Engineer: The target is the cell division protein SepF from Fusobacterium.

Target sequence: MEKETSIVFLKPKRFEDCDDCVRYVAEDKIVNVNLKDLKEKDARRLYDYVHGAVYVKQAKLIDIGENIFCCVPKNINSEVKYNQGNTSKSNEEEEIIPFAK

Starting nanobody, numbered sequentially along the chain: EVQLLESGGGLVQPGGSLRLSCAASGFTIGDYVMSWVRQAPGKGPEWVSGIYYNDRLKYYARSVKGRFTISRDNSKNTLYLQMNSLRAEDTAVYYCARIDVSDDTEISPGNLAYRGQGTLVTVSS

Analyst: Every complex here is a computed model, so the binding outcomes are predictions rather than measurements.

Engineer: What does p.Arg56Val/p.Lys58His do in the binder's CDR2?

Analyst: Arg56 hydrogen-bonds to the backbone of target Asp63 and rests against target Ile64, while the backbones of positions 56 and 58 pair with target Lys81 and Glu79. Computed binding is about unchanged, so the parent sequence stays. Both backbone pairings survive, Val56 still meets Ile64, and His58 adds contact with Lys81, possibly offsetting the lost Asp63 bond.

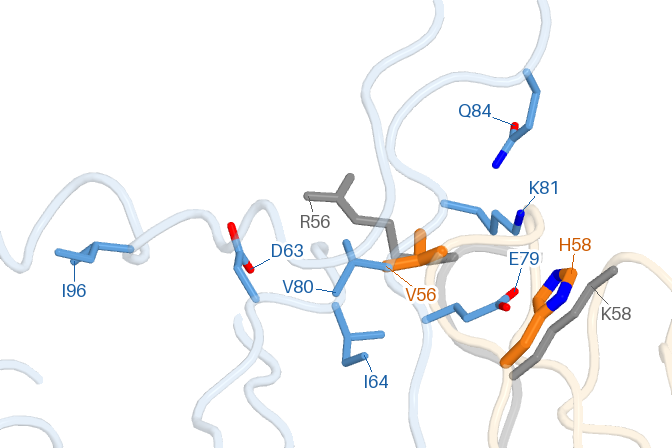
The p.Arg56Val/p.Lys58His edits, with old side chains gray, new ones orange, and target residues including Asp63, Ile64, Glu79 and Lys81 blue. Here and below, any dashes link polar atoms that lie close in one sampled model; the description keeps to bonds found in a majority of the models.

Engineer: And p.Asp100Glu, in CDR3?

Analyst: Binder Asp100 has no consistent contact with the target. The variant ranks about level and is not kept. Glutamate finds no partner either, which probably explains why its extra length matters little.

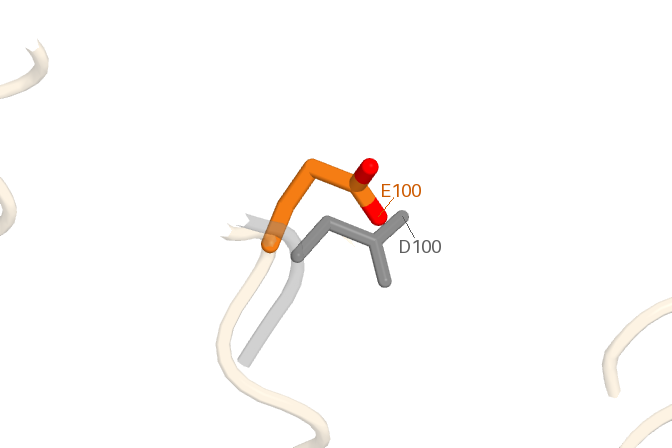
The p.Asp100Glu edit, with no target residue near enough to draw.

Engineer: How about p.Arg56Glu/p.Lys58Arg?

Analyst: The original pair contacts target Asp63, Ile64, Glu79 and Lys81. This round ranks lower. The backbone pairings hold, but Glu56 loses Asp63 and Ile64, Arg58 puts positive charge near Lys81, and binder Tyr59 leaves target Ile7. Lost packing and repulsion may both contribute.

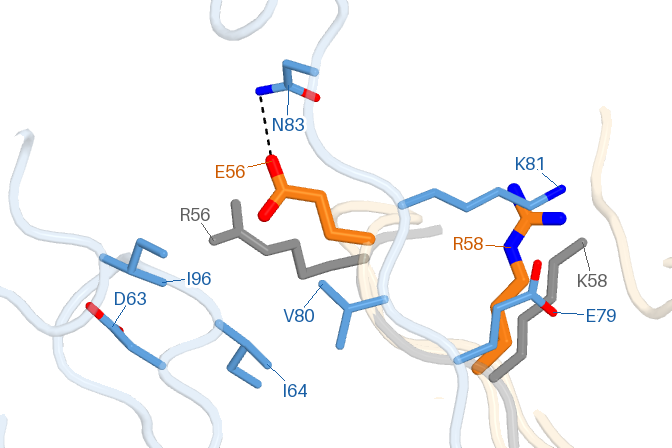
The p.Arg56Glu/p.Lys58Arg edits beside target Asp63, Ile64, Glu79 and Lys81.

Engineer: What happens with p.Leu57Phe/p.Thr105Glu?

Analyst: Leu57 sits against target Ile62, Ile64 and Cys70, and Thr105 shares a backbone hydrogen bond with target Phe9. Computed binding goes down. Yet those contacts persist, and Phe57 also reaches target Val72 and Ser78, so the contacts don't explain the drop.

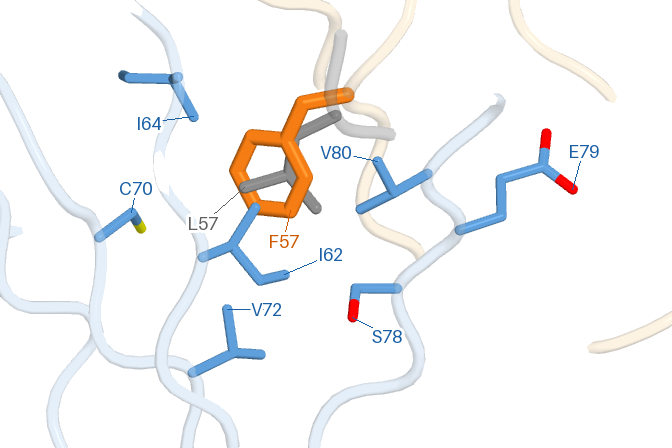
The p.Leu57Phe edit among target Ile62, Ile64, Cys70, Val72 and Ser78.

Engineer: And p.Pro109Arg?

Analyst: Pro109 lies against target Glu4. The edit is predicted to diminish binding. The variant cannot be placed reliably, so no salt bridge to Glu4 can be assumed. Proline's rigidity may help shape CDR3.

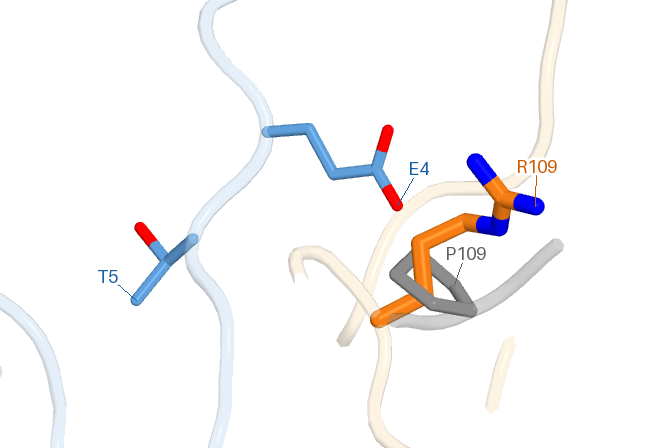
The p.Pro109Arg variant laid onto the parent's pose, near target Glu4 and Thr5.

Engineer: What about p.Tyr52Arg/p.Arg56Ile?

Analyst: Tyr52 hydrogen-bonds to target Asn32 and packs against it and target Ile64. Arg56 shares Ile64 and bonds to target Asp63 and Lys81. The variant ranks far lower, with no dependable binding geometry. Arginine may be a poor substitute for a ring that offers both a flat surface and a hydroxyl, but neither edit is isolated.

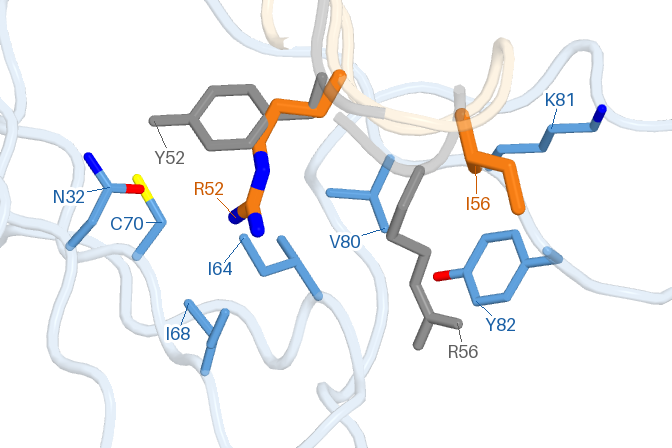
The p.Tyr52Arg/p.Arg56Ile variant laid onto the parent's pose, near target Asn32, Ile64 and Lys81.

Engineer: How does p.Leu57Asp/p.Val101Thr fare?

Analyst: Leu57 covers target Ile62, Ile64 and Cys70, and Val101 touches target Phe9. The pair is predicted to bind far worse, and its placement is uncertain. Both edits put polar groups against nonpolar surfaces, where shedding water is likely costly, particularly for a charged side chain.

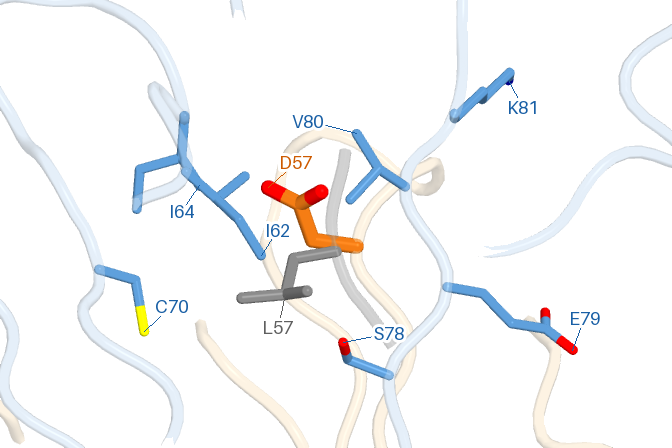
The p.Leu57Asp edit overlaid on the parent's pose, by target Ile62, Ile64 and Cys70.

Engineer: And p.Tyr59Arg/p.Asp104Thr?

Analyst: Tyr59 leans on target Ile7 and Ile30, while Asp104 bonds to the backbones of target Phe9 and Lys11. Computed binding goes down sharply, and the model is too uncertain to assign new contacts. A charge beside the isoleucines is one plausible cause, and disturbing the Lys11 bond is another.

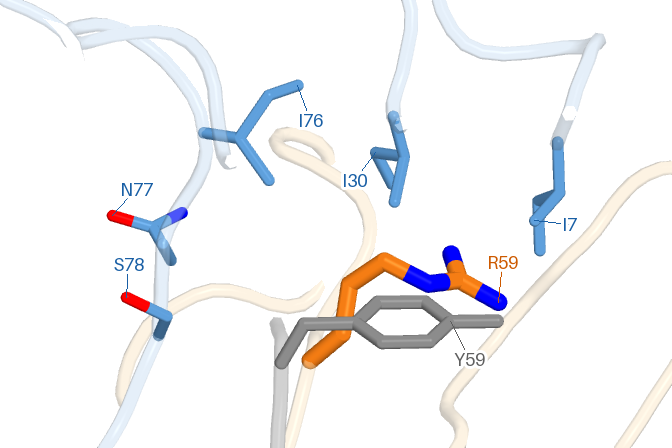
The p.Tyr59Arg edit with target Ile7, Ile30 and Ile76.

Engineer: What comes of p.Arg56Gly/p.Thr105Glu?

Analyst: Arg56 engages target Asp63, Ile64 and Lys81, and Thr105 pairs with the backbone of target Phe9. The calculation disfavors this variant. Gly56 retains only the Lys81 backbone bond, and Glu105 merely grazes target Ile7, Val8 and Phe9. Either loss could be responsible.

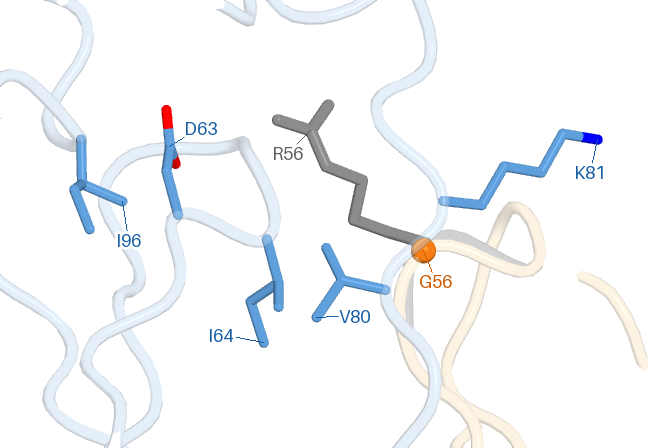
The p.Arg56Gly edit near target Asp63, Ile64 and Lys81.

Engineer: What about p.Asn54Asp/p.Arg56Pro?

Analyst: Asn54 hydrogen-bonds to the backbone of target Ile64, and Arg56 to that of target Asp63. This round ranks lower. Pro56 preserves the contacts with Ile64 and target Lys81, but both of those hydrogen bonds vanish. Aspartate lacks asparagine's side-chain donor and proline restricts the backbone, either of which might matter.

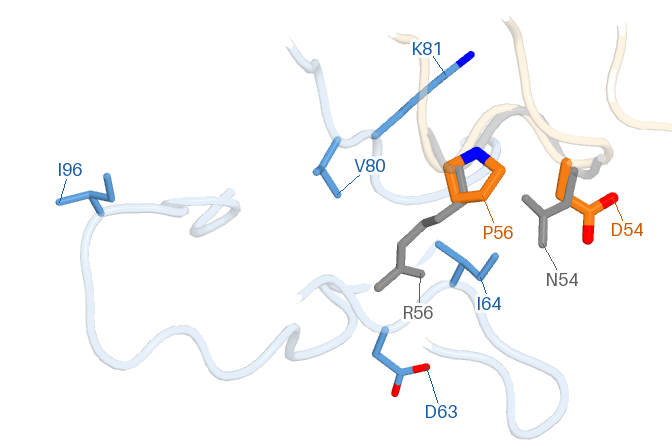
The p.Asn54Asp/p.Arg56Pro edits beside target Asp63, Ile64 and Lys81.

Engineer: And p.Tyr52Leu/p.Tyr53Ile?

Analyst: Tyr52 engages target Asn32 and Ile64, whereas Tyr53 only brushes target Ile64, Glu66 and Ile68. The variant is predicted to bind worse. Ile53 stays marginal and binder Val33 gains contact with target Phe9, but Leu52 keeps only Ile64. Losing Asn32 is a likely cost, since leucine has no hydroxyl to offer it.

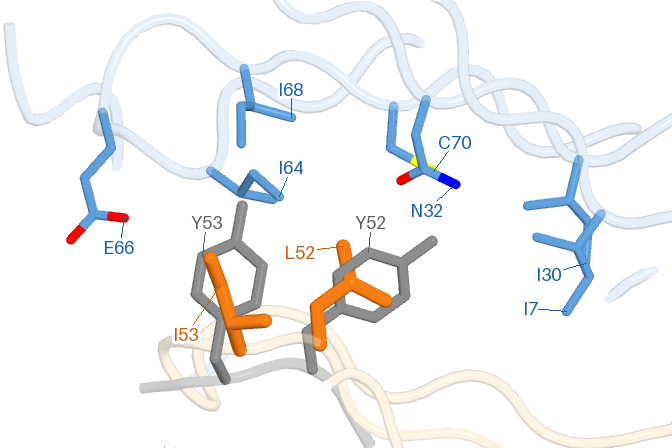
The p.Tyr52Leu/p.Tyr53Ile edits with target Asn32, Ile64, Glu66 and Ile68.

Engineer: What does p.Asp103Phe/p.Asp104Gly do?

Analyst: Asp103 touches target Lys11 and forms a salt bridge with target Lys13. Asp104 bonds to the target backbone at Phe9 and Lys11. Computed binding goes up, and this becomes the parent sequence.

Phe103 spreads over target Phe9, Leu10 and Lys11, and Gly104 keeps the Phe9 bond. Nearby, binder Ile107 gains packing with target Ile7, binder Thr105 loses its backbone bond, and binder Glu106 trades target Val8 for Tyr24 while approaching the target's like-charged Glu27. Added nonpolar contact may outweigh the lost salt bridge and hydrogen bonds, though the two edits cannot be credited separately.

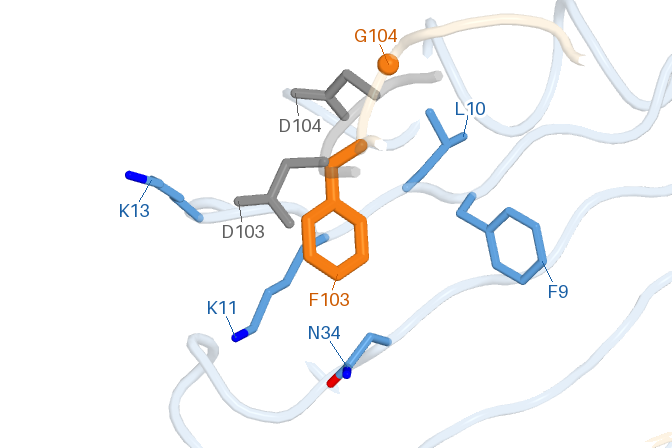
The p.Asp103Phe/p.Asp104Gly edits by target Phe9, Leu10, Lys11 and Lys13.

Engineer: How does p.Arg56Gly do alone?

Analyst: In this parent, Arg56 bonds to the backbones of target Asp63 and Lys81 and lies against target Ile64. The edit ranks lower. Only the backbone pairing with Lys81 remains, suggesting that the side chain itself contributes.

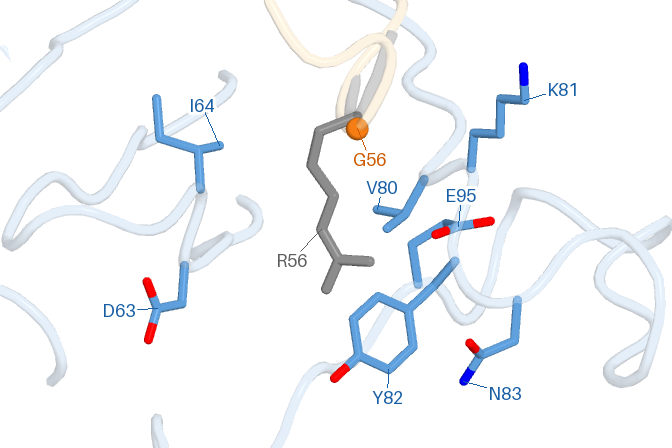
The p.Arg56Gly edit with target Asp63, Ile64, Val80 and Lys81.

Engineer: And p.Tyr53Pro?

Analyst: Tyr53 now rests on target Ile64. The edit is predicted to boost binding and joins the parent sequence. Pro53 makes no lasting target contact, so contacts don't account for the gain. It might stiffen CDR2 in a suitable shape.

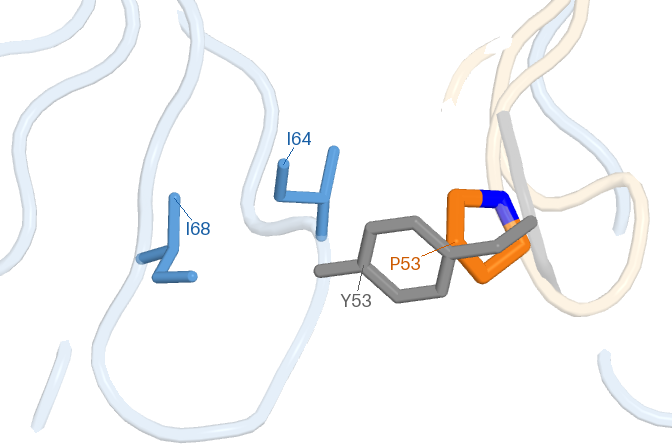
The p.Tyr53Pro edit near target Ile64 and Ile68.

Engineer: What happens with p.Tyr59Leu/p.Thr105Phe?

Analyst: Tyr59 contacts target Ile7, Ile30 and Ile76, while Thr105 skims target Ile7, Val8 and Phe9. The calculation favors the pair, and both are carried forward.

Leu59 nestles among target Ile30, Val72, Ile76 and Ser78, whereas Phe105 remains peripheral. Binder Trp47 gives up target Ile7 and its bond to target Thr5 for Ile30 and Ile76, and binder Ser108 gains a hydrogen bond to target Glu4. Leucine may fit this largely nonpolar patch better, but this round alone cannot separate the edits.

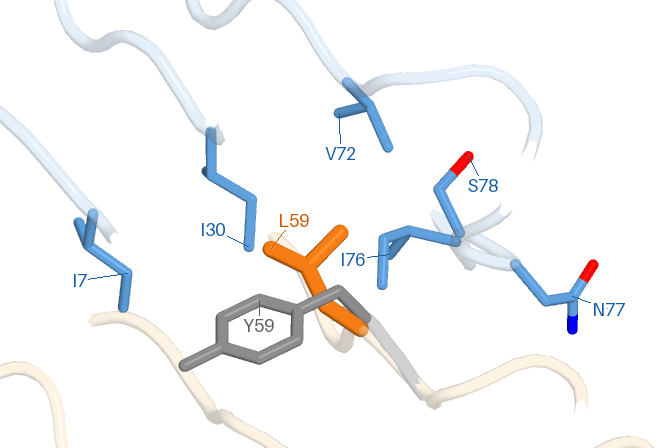
The p.Tyr59Leu edit among target Ile7, Ile30, Val72, Ile76 and Ser78.

Engineer: How about p.Asn54Lys/p.Leu59Val?

Analyst: Asn54 now only grazes target Lys81 and Ile96, while Leu59 meets target Ile30, Val72, Ile76 and Ser78. The variant is predicted to bind much worse. The binder shifts, Lys54 remains marginal, and Val59 reaches only Ile30. Binder Tyr60 gains packing with target Asn77, but binder Trp47, Phe103 and Glu106 lose packing with target Ile76, Phe9 and Lys29, respectively. Valine is probably too short, although the lysine may contribute.

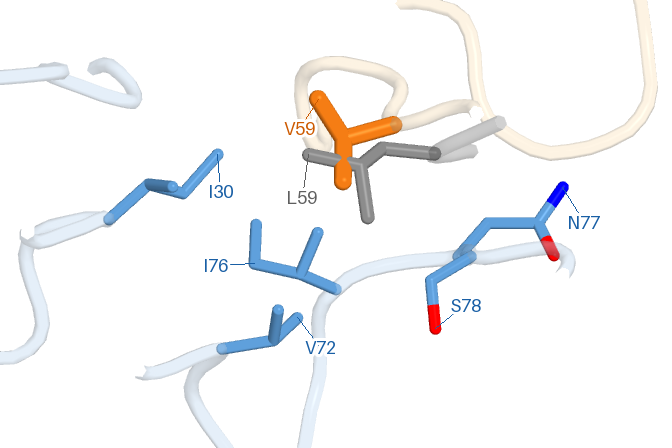
The p.Leu59Val edit with target Ile30, Val72, Ile76 and Ser78.

Engineer: And p.Leu59Tyr?

Analyst: Leu59 starts from the same patch, around target Ile30 and Val72. Restoring tyrosine ranks far lower. Tyr59 regains target Ile7 but misses target Val72 and Ser78, binder Trp47 returns to its earlier contacts, and binder Glu106 loses packing with target Lys29. Because binder Phe105 stays in place, this isolates a preference for leucine, probably reflecting its shape.

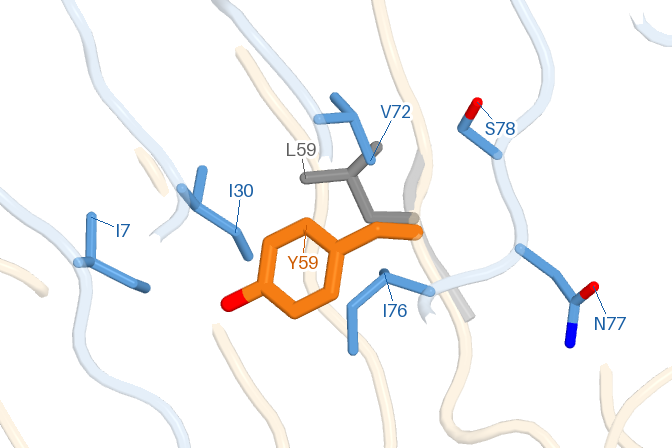
The p.Leu59Tyr edit beside target Ile7, Ile30, Val72, Ile76 and Ser78.

Engineer: What does p.Asp100Glu do in the current parent sequence?

Analyst: Binder Asp100 still lacks a stable target partner. Computed binding is essentially unchanged, and the parent stays. Glu100 makes no steady contact either, consistent with a position outside the interface.

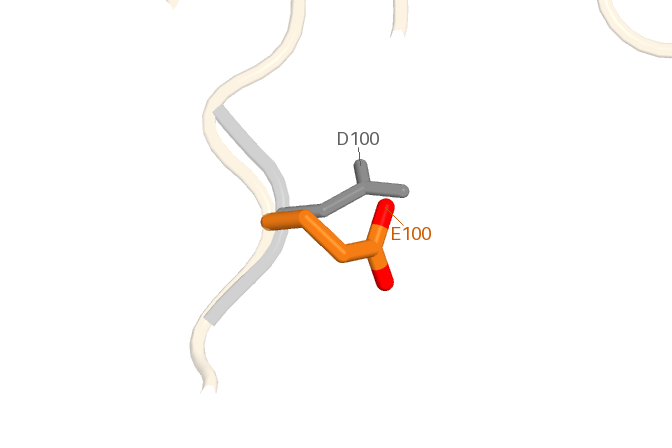
The p.Asp100Glu edit, with no target residue within drawing range.

Engineer: And p.Glu106Val/p.Ile107Met?

Analyst: Glu106 hydrogen-bonds to target Ser6 and forms a salt bridge with target Lys29. Ile107 pairs with the backbone of target Ile7 and touches target Phe9. The calculation strongly disfavors the variant.

Val106 meets target Val8 and Tyr24 but loses both polar interactions, and Met107 keeps only the backbone bond. Binder Phe103 also loses target Phe9 and Leu10, and binder Gly104 loses its Phe9 bond. Together the edits appear to loosen much of CDR3.

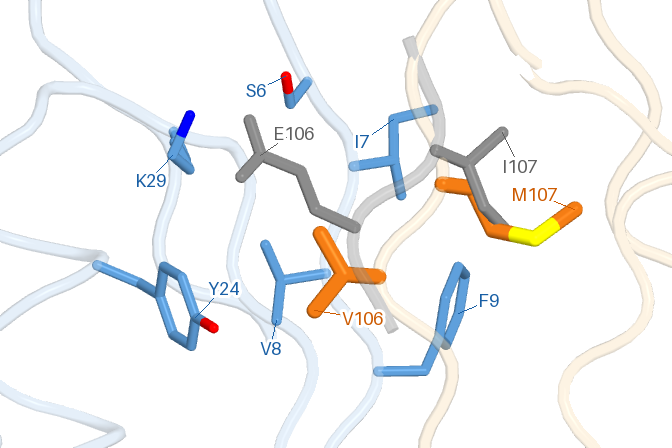
The p.Glu106Val/p.Ile107Met edits by target Ser6, Ile7, Val8, Phe9, Tyr24 and Lys29.

Engineer: Which design ranks highest overall?

Analyst: The one carrying p.Tyr53Pro/p.Tyr59Leu/p.Asp103Phe/p.Asp104Gly/p.Thr105Phe. It is predicted to bind far better than the start, with a confidently modeled interface.

Its sequence: EVQLLESGGGLVQPGGSLRLSCAASGFTIGDYVMSWVRQAPGKGPEWVSGIYPNDRLKLYARSVKGRFTISRDNSKNTLYLQMNSLRAEDTAVYYCARIDVSFGFEISPGNLAYRGQGTLVTVSS

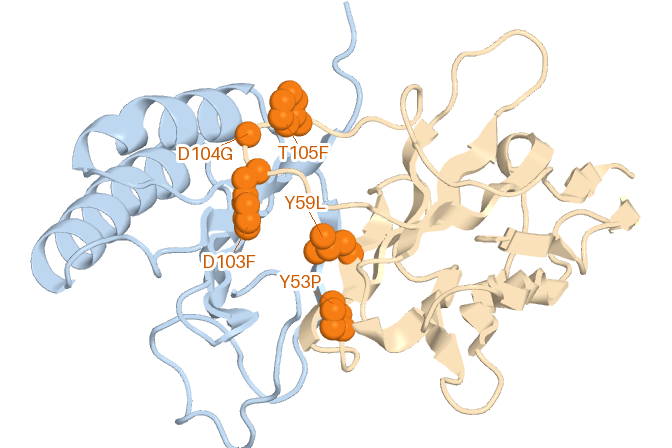
The whole final complex, with the target pale blue, the binder pale orange, and side chains that differ from the start as orange spheres.

Engineer: What does this target want from a binder?

Analyst: The predictions favor backbone pairing along two stretches of the target, supported by nonpolar side chains of suitable shape. Binder positions 56, 58, 60 and 62 pair with target Lys81, Glu79, Asn77 and Asn75, while binder positions 104 and 107 pair with target Phe9 and Ile7.

In CDR2, the clearest preference is Leu59, against target Ile30, Val72 and Ile76. Proline is favored at 53, and arginine over glycine at 56, though valine is tolerated there alongside His58. Paired edits also support keeping Leu57 on target Ile62, Ile64 and Cys70, and Tyr52 for its bond to target Asn32.

In CDR3, the favored design surrounds target Phe9 with nonpolar Ile99, Val101, Phe103 and Ile107, with Phe103 and Gly104 supported only as a pair. It keeps acidic Glu106 for target Ser6 and Lys29, and Pro109 beside target Glu4. Binder position 100 accepts either acid, and the separate value of Phe105 is unknown.

The calculations disfavor variants that put charge at binder positions 52, 57, 59 or 109, or that replace Glu106 and Ile107 together with valine and methionine. Nonpolar character alone is not enough: variants with phenylalanine at 57, or valine or tyrosine at 59, all rank below their leucine parents.